Reading a Binder Interface Edit by Edit: A Minibinder on a Bacteroidota DUF4136 Domain

The target is a DUF4136 domain-containing protein from Bacteroidota, and the sequence shown may be one domain of it. The binder is a minibinder of 64 residues.

Target sequence: MKRKARGVLFILFLALTACQSTPSKKYISIPSLIQEQVADVDSSLYAITKYVFQGTDTLPSDTIYIPREAFKKAAAEFLSILDLSVPSNAKRFTEQNRYDPLLERVILTYTPIKPNEEDWQKQEVMVRPDPATGDKVTTILASKVQHNRDGLLQVELLWLFDRSFQVTQTTQAPGKEPLIITYKVIWNDHSS

Starting binder: MSEEIIKILRALYRIAIEIKERNEDGDEEILEKIKELAKALREKMSGDDKEAITIYQRLITLLN

Backbone model:
Amino acid sequence: MKRKARGVLFILFLALTACQSTPSKKYISIPSLIQEQVADVDSSLYAITKYVFQGTDTLPSDTIYIPREAFKKAAAEFLSILDLSVPSNAKRFTEQNRYDPLLERVILTYTPIKPNEEDWQKQEVMVRPDPATGDKVTTILASKVQHNRDGLLQVELLWLFDRSFQVTQTTQAPGKEPLIITYKVIWNDHSS
Amino acid sequence: MSEEIIKILRALYRIAIEIKERNEDGDEEILEKIKELAKALREKMSGDDKEAITIYQRLITLLN
Repeated sequence: MKRKARGVLFILFLALTACQSTPSKKYISIPSLIQEQVADVDSSLYAITKYVFQGTDTLPSDTIYIPREAFKKAAAEFLSILDLSVPSNAKRFTEQNRYDPLLERVILTYTPIKPNEEDWQKQEVMVRPDPATGDKVTTILASKVQHNRDGLLQVELLWLFDRSFQVTQTTQAPGKEPLIITYKVIWNDHSS
Repeated sequence: MSEEIIKILRALYRIAIEIKERNEDGDEEILEKIKELAKALREKMSGDDKEAITIYQRLITLLN
């Protein structure tokens, strides 16, 4: 009755607790994926280059070499993406899944249930399924809209895993033409 | 007109993202053709086509 009986009772309690677990929404944590990318760059020997584009210019107005220790700061907007793996955040968004058979990618799209109550309007994750190695995230796309006293700010975030990211910022002041600024950060892109 | 341009640009942007991600030999020719088409569409935009211009900028910077 002593230790052996208590051991059997403990196993029964663990089983009951496991059986009583309530399933919850489990969405992908984009900030965690970006933190892993930042860590990989931080431990690499990659040269990091930032290009700045004004308006619709096809040539950059500025080229900036980023020291490795500043890469996390350069990625800050991606690290600020709302973490949908947190249950209180997840319940405010819906998930839609689709498969693109031409590119062999699963695309997960997260949109707010109440768009007027959220800055983040879209978070999208592209996943390459691989039965041998497991699924791999290849692309993050996110968009944010904010209203402030200076007008409307729209931000589009694109991360190509292990290669580059870009951010497009559009500022629309009342009665003025929109200001568009795009920056692109590359550390591993064979085509550039 | 601008609605049709926006549809084409969104499709090109999606295709360009996926081609850049897969990063295969020969893709440079496809990406250059996408860039040429985007520039041709840019010439058809008016200054008031804010959404089209924004998508164009995202696409052209991705391709550059």

The site on the target is mostly a face of β-strands with loops at its edge. Greasy residues (Met126, Leu141, Leu152, Leu158, Ile180) lie among threonines and charged residues, including Arg105, Lys122, Glu124, Arg128, Glu156, Arg163 and Lys184. Phe53 and the loop from Gly55 to Thr58 form one border, and Leu103 lies in another loop. The binder meets this surface mainly with helices 1 and 3. Both the structures and the effects on binding described here come from computation, the latter from a score of the interface, and nothing has been measured in a laboratory. Each round changes the reference, meaning the best design so far, and an edit is carried forward only if it gives a new reference.

The first round combines p.Lys50Ile + p.Leu62Tyr, both on helix 3. The double variant is predicted to bind far worse, so the starting design remains the reference. There, Lys50 hydrogen-bonds to the target's Gln172 and packs against Gln172 and Pro178, while Leu62 packs on the target's Leu158 and its backbone bonds to Gln166 and Lys184. The model finds no reliable placement for the variant. Isoleucine cannot replace lysine's hydrogen bond, which may contribute, but the two edits cannot be separated.

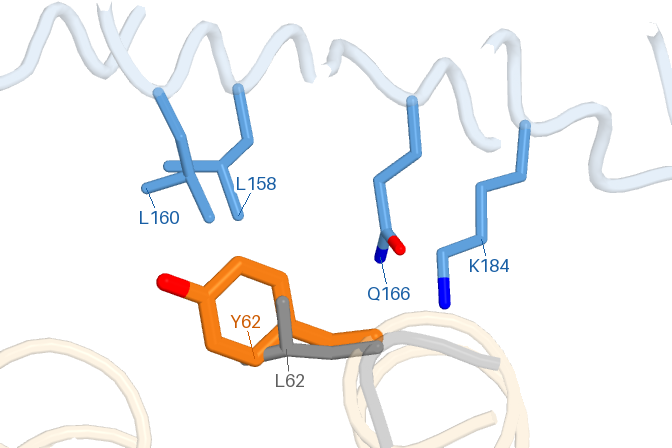
Close-up of p.Leu62Tyr laid onto the earlier design's pose, with the old side chain gray, the new one orange and the target's Leu158, Leu160, Gln166 and Lys184 blue. Dashes in these pictures mark polar contacts in a single prediction; the text counts only contacts that most of the models share.

The next round joins p.Ile60Gln + p.Leu62Thr, again on helix 3. Predicted binding is far weaker, and the reference stays. Ile60 packs on the target's Thr58, and Leu62 covers Leu158. Both replacements are more polar than what they replace, which probably suits these contacts poorly. With no dependable pose for the variant, that remains an inference about the pair.

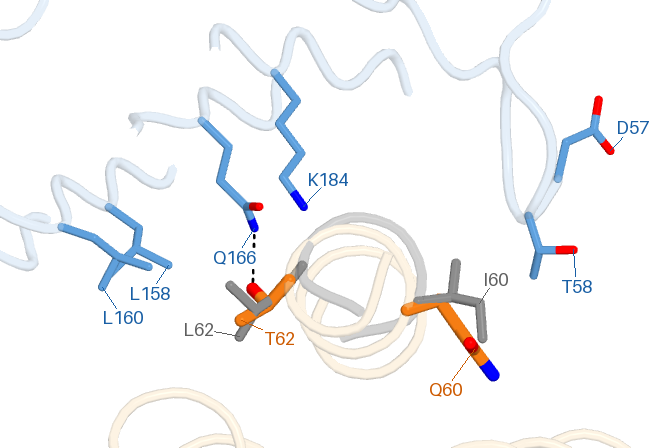
Close-up of p.Leu62Thr and p.Ile60Gln near the target's Asp57, Thr58, Leu158, Leu160, Gln166 and Lys184.

A single edit follows, p.Thr61Arg on helix 3. It is predicted to bind worse, and the reference is unchanged. Thr61 is a small residue that packs on the target's Phe53 and Thr182, with its backbone bonded to Lys184. Arginine is much larger and brings a positive charge near that lysine, a likely source of strain, although the variant's own contacts cannot be read with confidence.

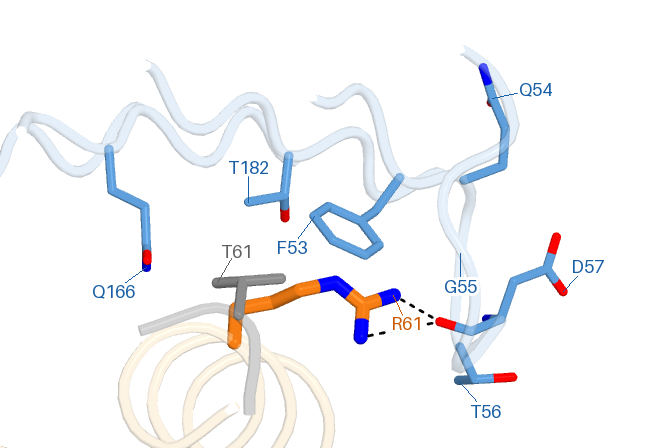
Close-up of p.Thr61Arg near the target's Phe53, Gln54, Gly55, Thr56, Asp57, Gln166 and Thr182.

Helix 3 changes again with p.Ile60Val + p.Leu62Glu. This pair is predicted to bind far worse and is not kept. Valine is a modest trim of the residue that packs on the target's Thr58, whereas glutamate puts a charge where Leu62 had packed on Leu158. The buried charge is the more obvious suspect, but the model settles on no clear pose and the edits were not tested apart.

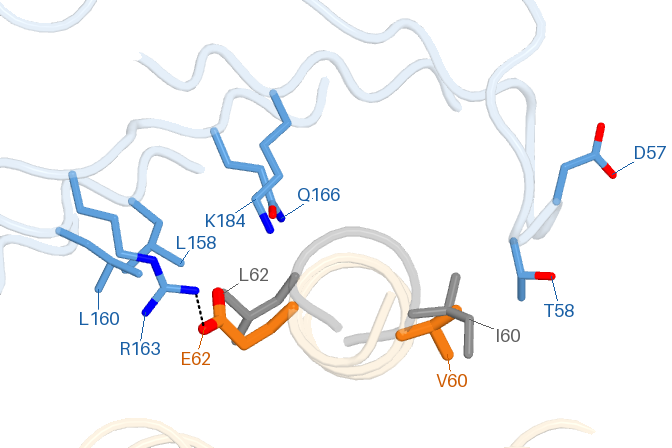
Close-up of p.Leu62Glu and p.Ile60Val near the target's Asp57, Thr58, Leu158, Leu160, Arg163, Gln166 and Lys184.

Now one edit falls on each main helix: p.Ile17Phe + p.Lys50Arg. Predicted binding is far weaker, and the reference holds. Ile17, on helix 1, packs on the target's Met126 and Leu158; Lys50, on helix 3, reaches Gln172 and Pro178. Phenylalanine is bulkier than isoleucine and may not fit between its neighbors, while arginine at least keeps lysine's charge. Without a trustworthy pose, the loss cannot be assigned to either edit.

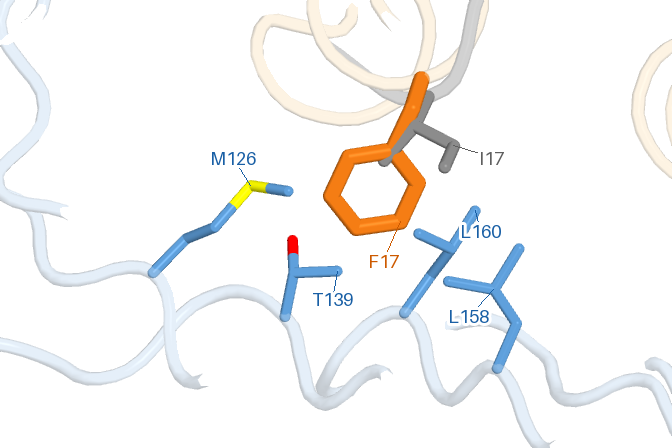
Close-up of p.Ile17Phe laid onto the earlier design's pose, near the target's Met126, Thr139, Leu158 and Leu160.

On helix 1, the following round makes p.Glu18Val + p.Glu21Asp. The variant is predicted to bind far better and becomes the new reference. Glu18 had packed on the target's Leu103 with its negative charge close to Asp100; Val18 packs on Leu103 and Arg105 without that charge. Asp21 keeps the salt bridges to the target's Arg105 and Arg128, the packing on Thr138 and the backbone bond to Arg163. Nearby, the binder's Tyr13 gains packing on Leu141 and Leu158, and Ile17 on Thr139, while Asn23 loses Arg163. Relief from the like charges may help, but the gain belongs to the pair.

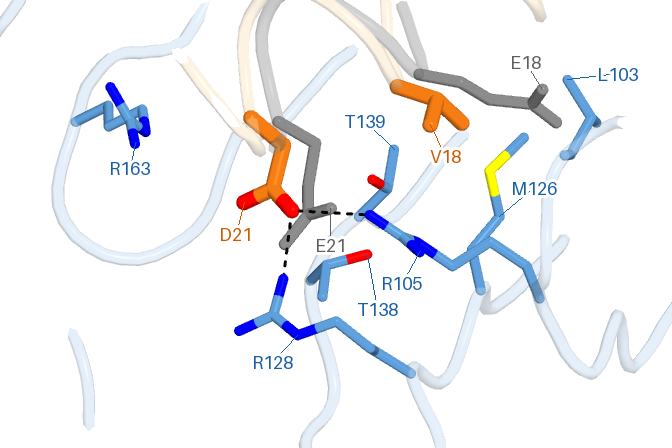
Close-up of p.Glu21Asp and p.Glu18Val near the target's Leu103, Arg105, Met126, Arg128, Thr138, Thr139 and Arg163.

Two lightly placed residues change in p.Ile15Thr + p.Asn64Asp. The result is predicted to bind worse, so both edits are dropped. Residue 15, on helix 1, only grazes the target's Leu103 before and after, and residue 64, in the loop at the end of the chain, has equally slight contact with Thr58 and Lys184 in both designs. The contacts do not explain the loss.

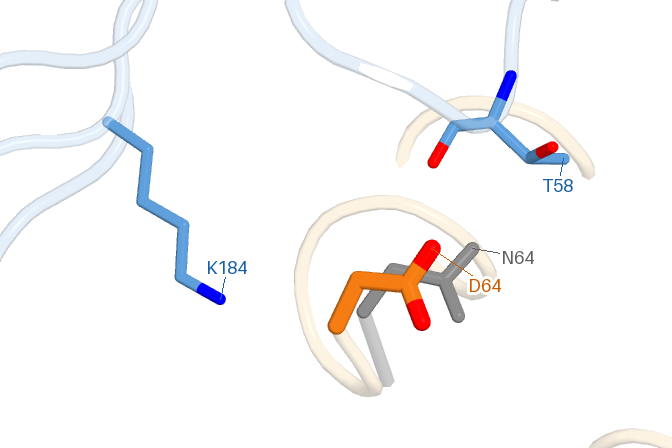
Close-up of p.Asn64Asp near the target's Thr58 and Lys184.

Position 62 is tested alone with p.Leu62Ile. The variant is predicted to bind worse, and the reference stays. Ile62 still packs on the target's Leu158, but the backbone bond to Lys184 disappears. Thr61 gains packing on the target's Gln166 and Lys184, and the binder's Lys20 no longer sits close to Lys184. Perhaps the lost backbone bond outweighs these changes.

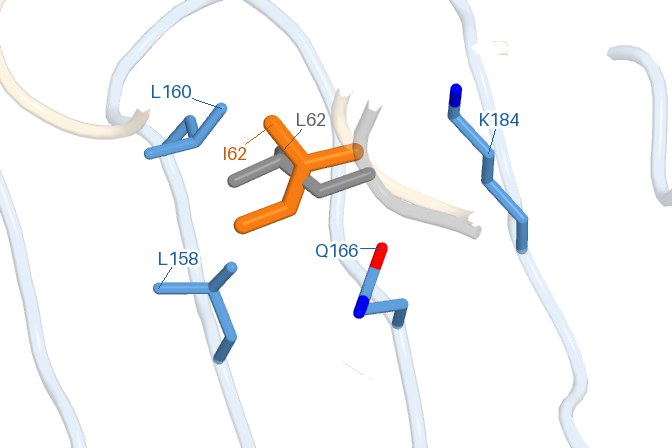
Close-up of p.Leu62Ile near the target's Leu158, Leu160, Gln166 and Lys184.

The neighboring residue is edited in p.Thr61Asn. This single change is predicted to bind far worse and is not carried on. Asn61 makes a hydrogen bond to the target's Thr182, still packs on it and keeps the backbone bond to Lys184, but it no longer packs on Phe53. Asparagine is more polar than threonine and may be a poorer partner for that aromatic ring. Elsewhere, Gln57 gains packing on Ile180 and Asn64 on Thr58, while Ile60 loses Thr58.

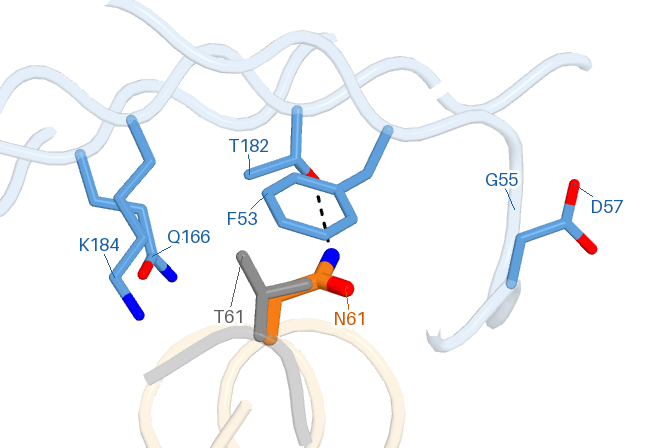
Close-up of p.Thr61Asn near the target's Phe53, Gly55, Asp57, Gln166, Thr182 and Lys184.

Helix 1 takes p.Ile15Met + p.Asp21Ser. Predicted binding is about the same, and the reference is retained. Residue 15 still only skims the target's Leu103. Ser21 hydrogen-bonds to Arg105, but the salt bridges to Arg105 and Arg128, the packing on Thr138 and the backbone bond to Arg163 are gone. Meanwhile Tyr13 packs on and hydrogen-bonds to the target's Glu156, and Ile17 packs on Met126, though both leave Leu141. These gains may offset the lost charge pairing.

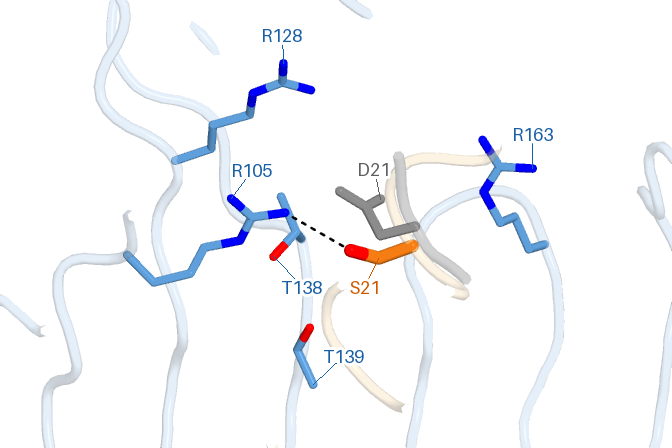
Close-up of p.Asp21Ser near the target's Arg105, Arg128, Thr138, Thr139 and Arg163.

A single edit on the same helix is p.Arg14Tyr. It is predicted to bind better and gives a new reference. Arg14 had a salt bridge to the target's Glu124 but lay close to two like charges, Arg98 and Lys122. Tyr14 packs on Leu103, Glu124 and Met126 and hydrogen-bonds to Lys122 and Glu124. An uncharged aromatic residue that can also hydrogen-bond plausibly suits this mixed patch. Ile17 exchanges packing on Leu141 for Met126.

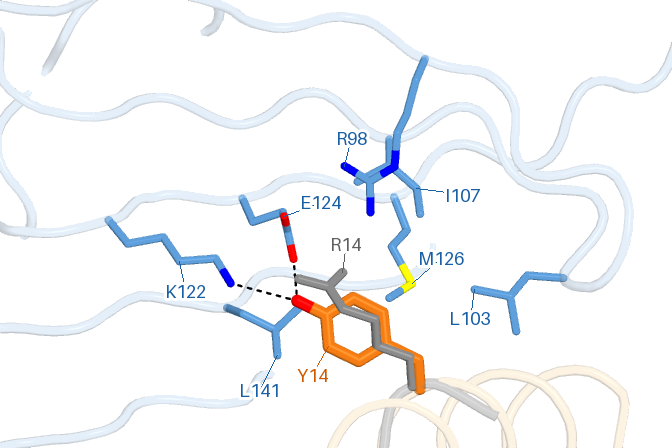
Close-up of p.Arg14Tyr near the target's Arg98, Leu103, Ile107, Lys122, Glu124, Met126 and Leu141.

Attention turns to a loop with p.Asp48Lys. Predicted binding hardly moves, and the reference stands. Neither aspartate nor lysine makes a steady contact with the target, so even a reversal of charge has little to act on here. Gln57 gains packing on the target's Ile180, with no visible benefit.

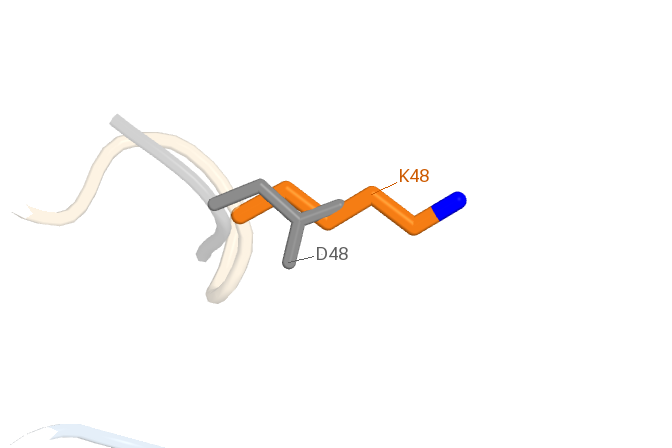
Close-up of p.Asp48Lys, where no target residue is close enough to be drawn.

The next pair is p.Lys39Tyr + p.Leu62Val, on helices 2 and 3. It is predicted to bind about as well as the reference, which is kept. Lys39 barely reaches the target's Thr58, while Tyr39 packs on it. Val62 loses the packing on Leu158 but keeps the backbone bonds to Gln166 and Lys184. The larger tyrosine may make up for the smaller valine, but only the sum is known.

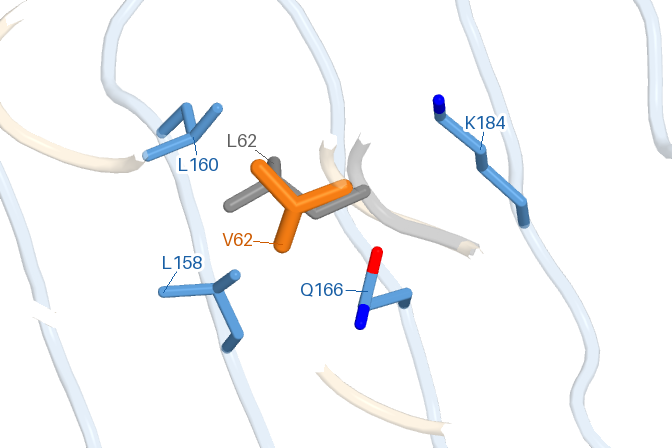
Close-up of p.Leu62Val near the target's Leu158, Leu160, Gln166 and Lys184.

Helix 3 then receives p.Lys50Arg + p.Arg58Gln. The variant is predicted to bind better and becomes the reference. Lys50 has only a marginal contact with the target's Gln172 in the previous design; Arg50 packs on Leu152, Thr170, Gln172 and Pro178 and hydrogen-bonds to Gln154. Gln58 gives up the salt bridge to Glu156 but keeps its packing on Glu156 and Thr168 and its backbone bond to Gln166. Other contacts shift too: Ile53 gains Ile180 and the backbone of Asp48 bonds to Gln172, while Gln57 loses Gly55 and Ile17 loses Met126. Arginine's longer reach is a likely help, though the edits were made together.

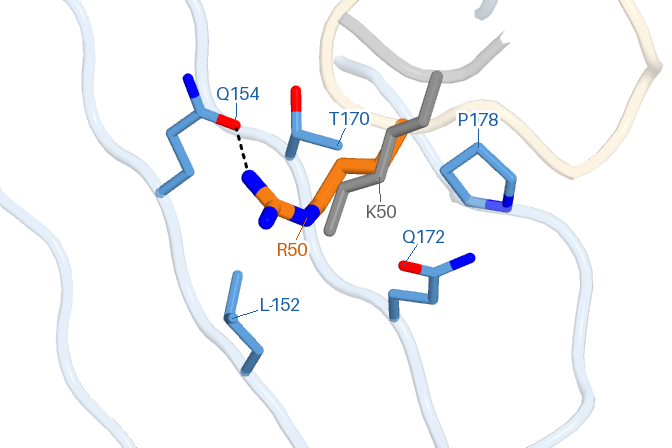
Close-up of p.Lys50Arg near the target's Leu152, Gln154, Thr170, Gln172 and Pro178.

With this new reference, p.Asp48Lys is tried again. Predicted binding is once more about the same, and the edit is not adopted. The backbone bond to the target's Gln172 remains, and Lys48 adds a hydrogen bond to the backbone of Gly175 and packing on Gly175 and Glu177. Why these extra contacts bring no predicted gain is not evident from the structure.

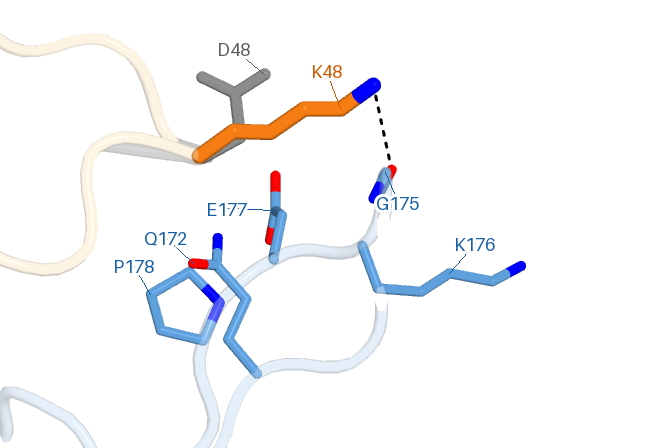
Close-up of p.Asp48Lys near the target's Gln172, Gly175, Lys176, Glu177 and Pro178.

Another round pairs p.Tyr13Phe + p.Thr61Val. The prediction is essentially level, and the reference is unchanged. Phe13 still packs on the target's Leu141 and Leu158, so tyrosine's hydroxyl seems to matter little here. Val61 keeps Phe53, Thr182 and the backbone bond to Lys184, and adds packing on Gln166 and Lys184. Ile17 also gains Met126 and Leu141, and Arg42 a hydrogen bond to Thr56, yet the total does not improve.

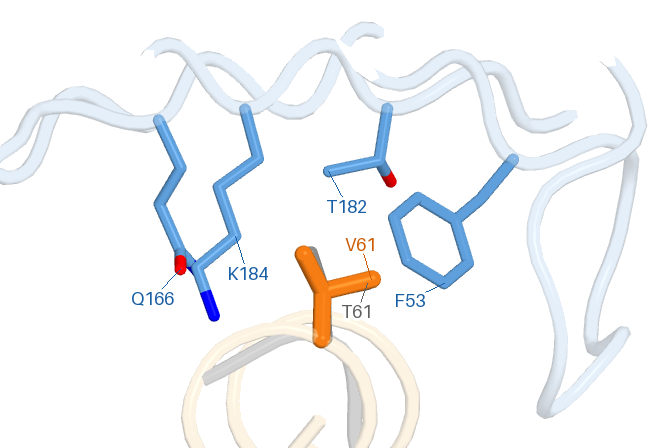
Close-up of p.Thr61Val near the target's Phe53, Gln166, Thr182 and Lys184.

The best design overall is therefore the reference carrying p.Arg14Tyr + p.Glu18Val + p.Glu21Asp + p.Lys50Arg + p.Arg58Gln. It is predicted to bind far better than the starting design.

Best binder: MSEEIIKILRALYYIAIVIKDRNEDGDEEILEKIKELAKALREKMSGDDREAITIYQQLITLLN

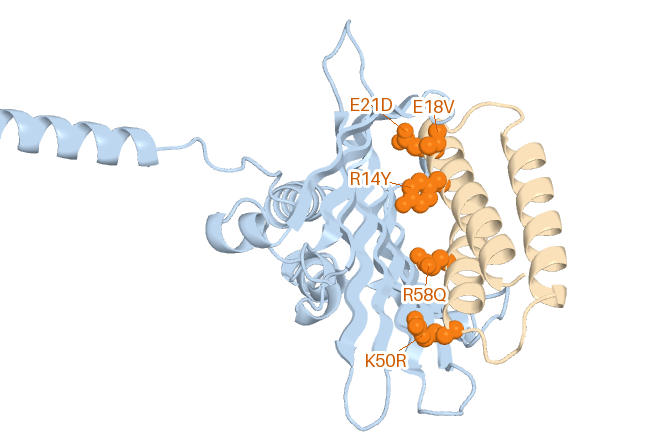
The whole final complex, with the target pale blue, the binder pale orange and the side chains that differ from the start shown as orange spheres.

What this target wants, as far as the predictions go, is a binder that matches greasy and charged patches separately. On helix 1, they favor an aromatic residue at 13 over the target's Leu141 and Leu158, and tyrosine at 14 beside Lys122, Glu124 and Met126. Position 17 seems best left as isoleucine, since phenylalanine appeared only in a failing pair. A small greasy residue at 18 suits Leu103 and avoids a negative charge near Asp100. An acid at 21 pairs with Arg105 and Arg128, although serine, tested alongside another edit, cost nothing overall.

On helix 3, arginine at 50 is favored in company with glutamine at 58, but it also appeared in the failing pair with phenylalanine at 17, so its value may depend on its surroundings. Position 61 wants a small side chain that packs on Phe53: threonine or valine, rather than arginine or asparagine. Position 62 favors leucine; isoleucine alone is worse, valine is level only alongside another edit, and the pairs containing tyrosine, threonine or glutamate all do far worse. Isoleucine at 60 is a cautious choice, as its replacements were never tested alone. Position 48 tolerates either charge. The broad advice is to avoid like charges facing each other, to avoid bulk or polarity where a small or greasy residue already fits, and not to count on added contacts alone to improve predicted binding.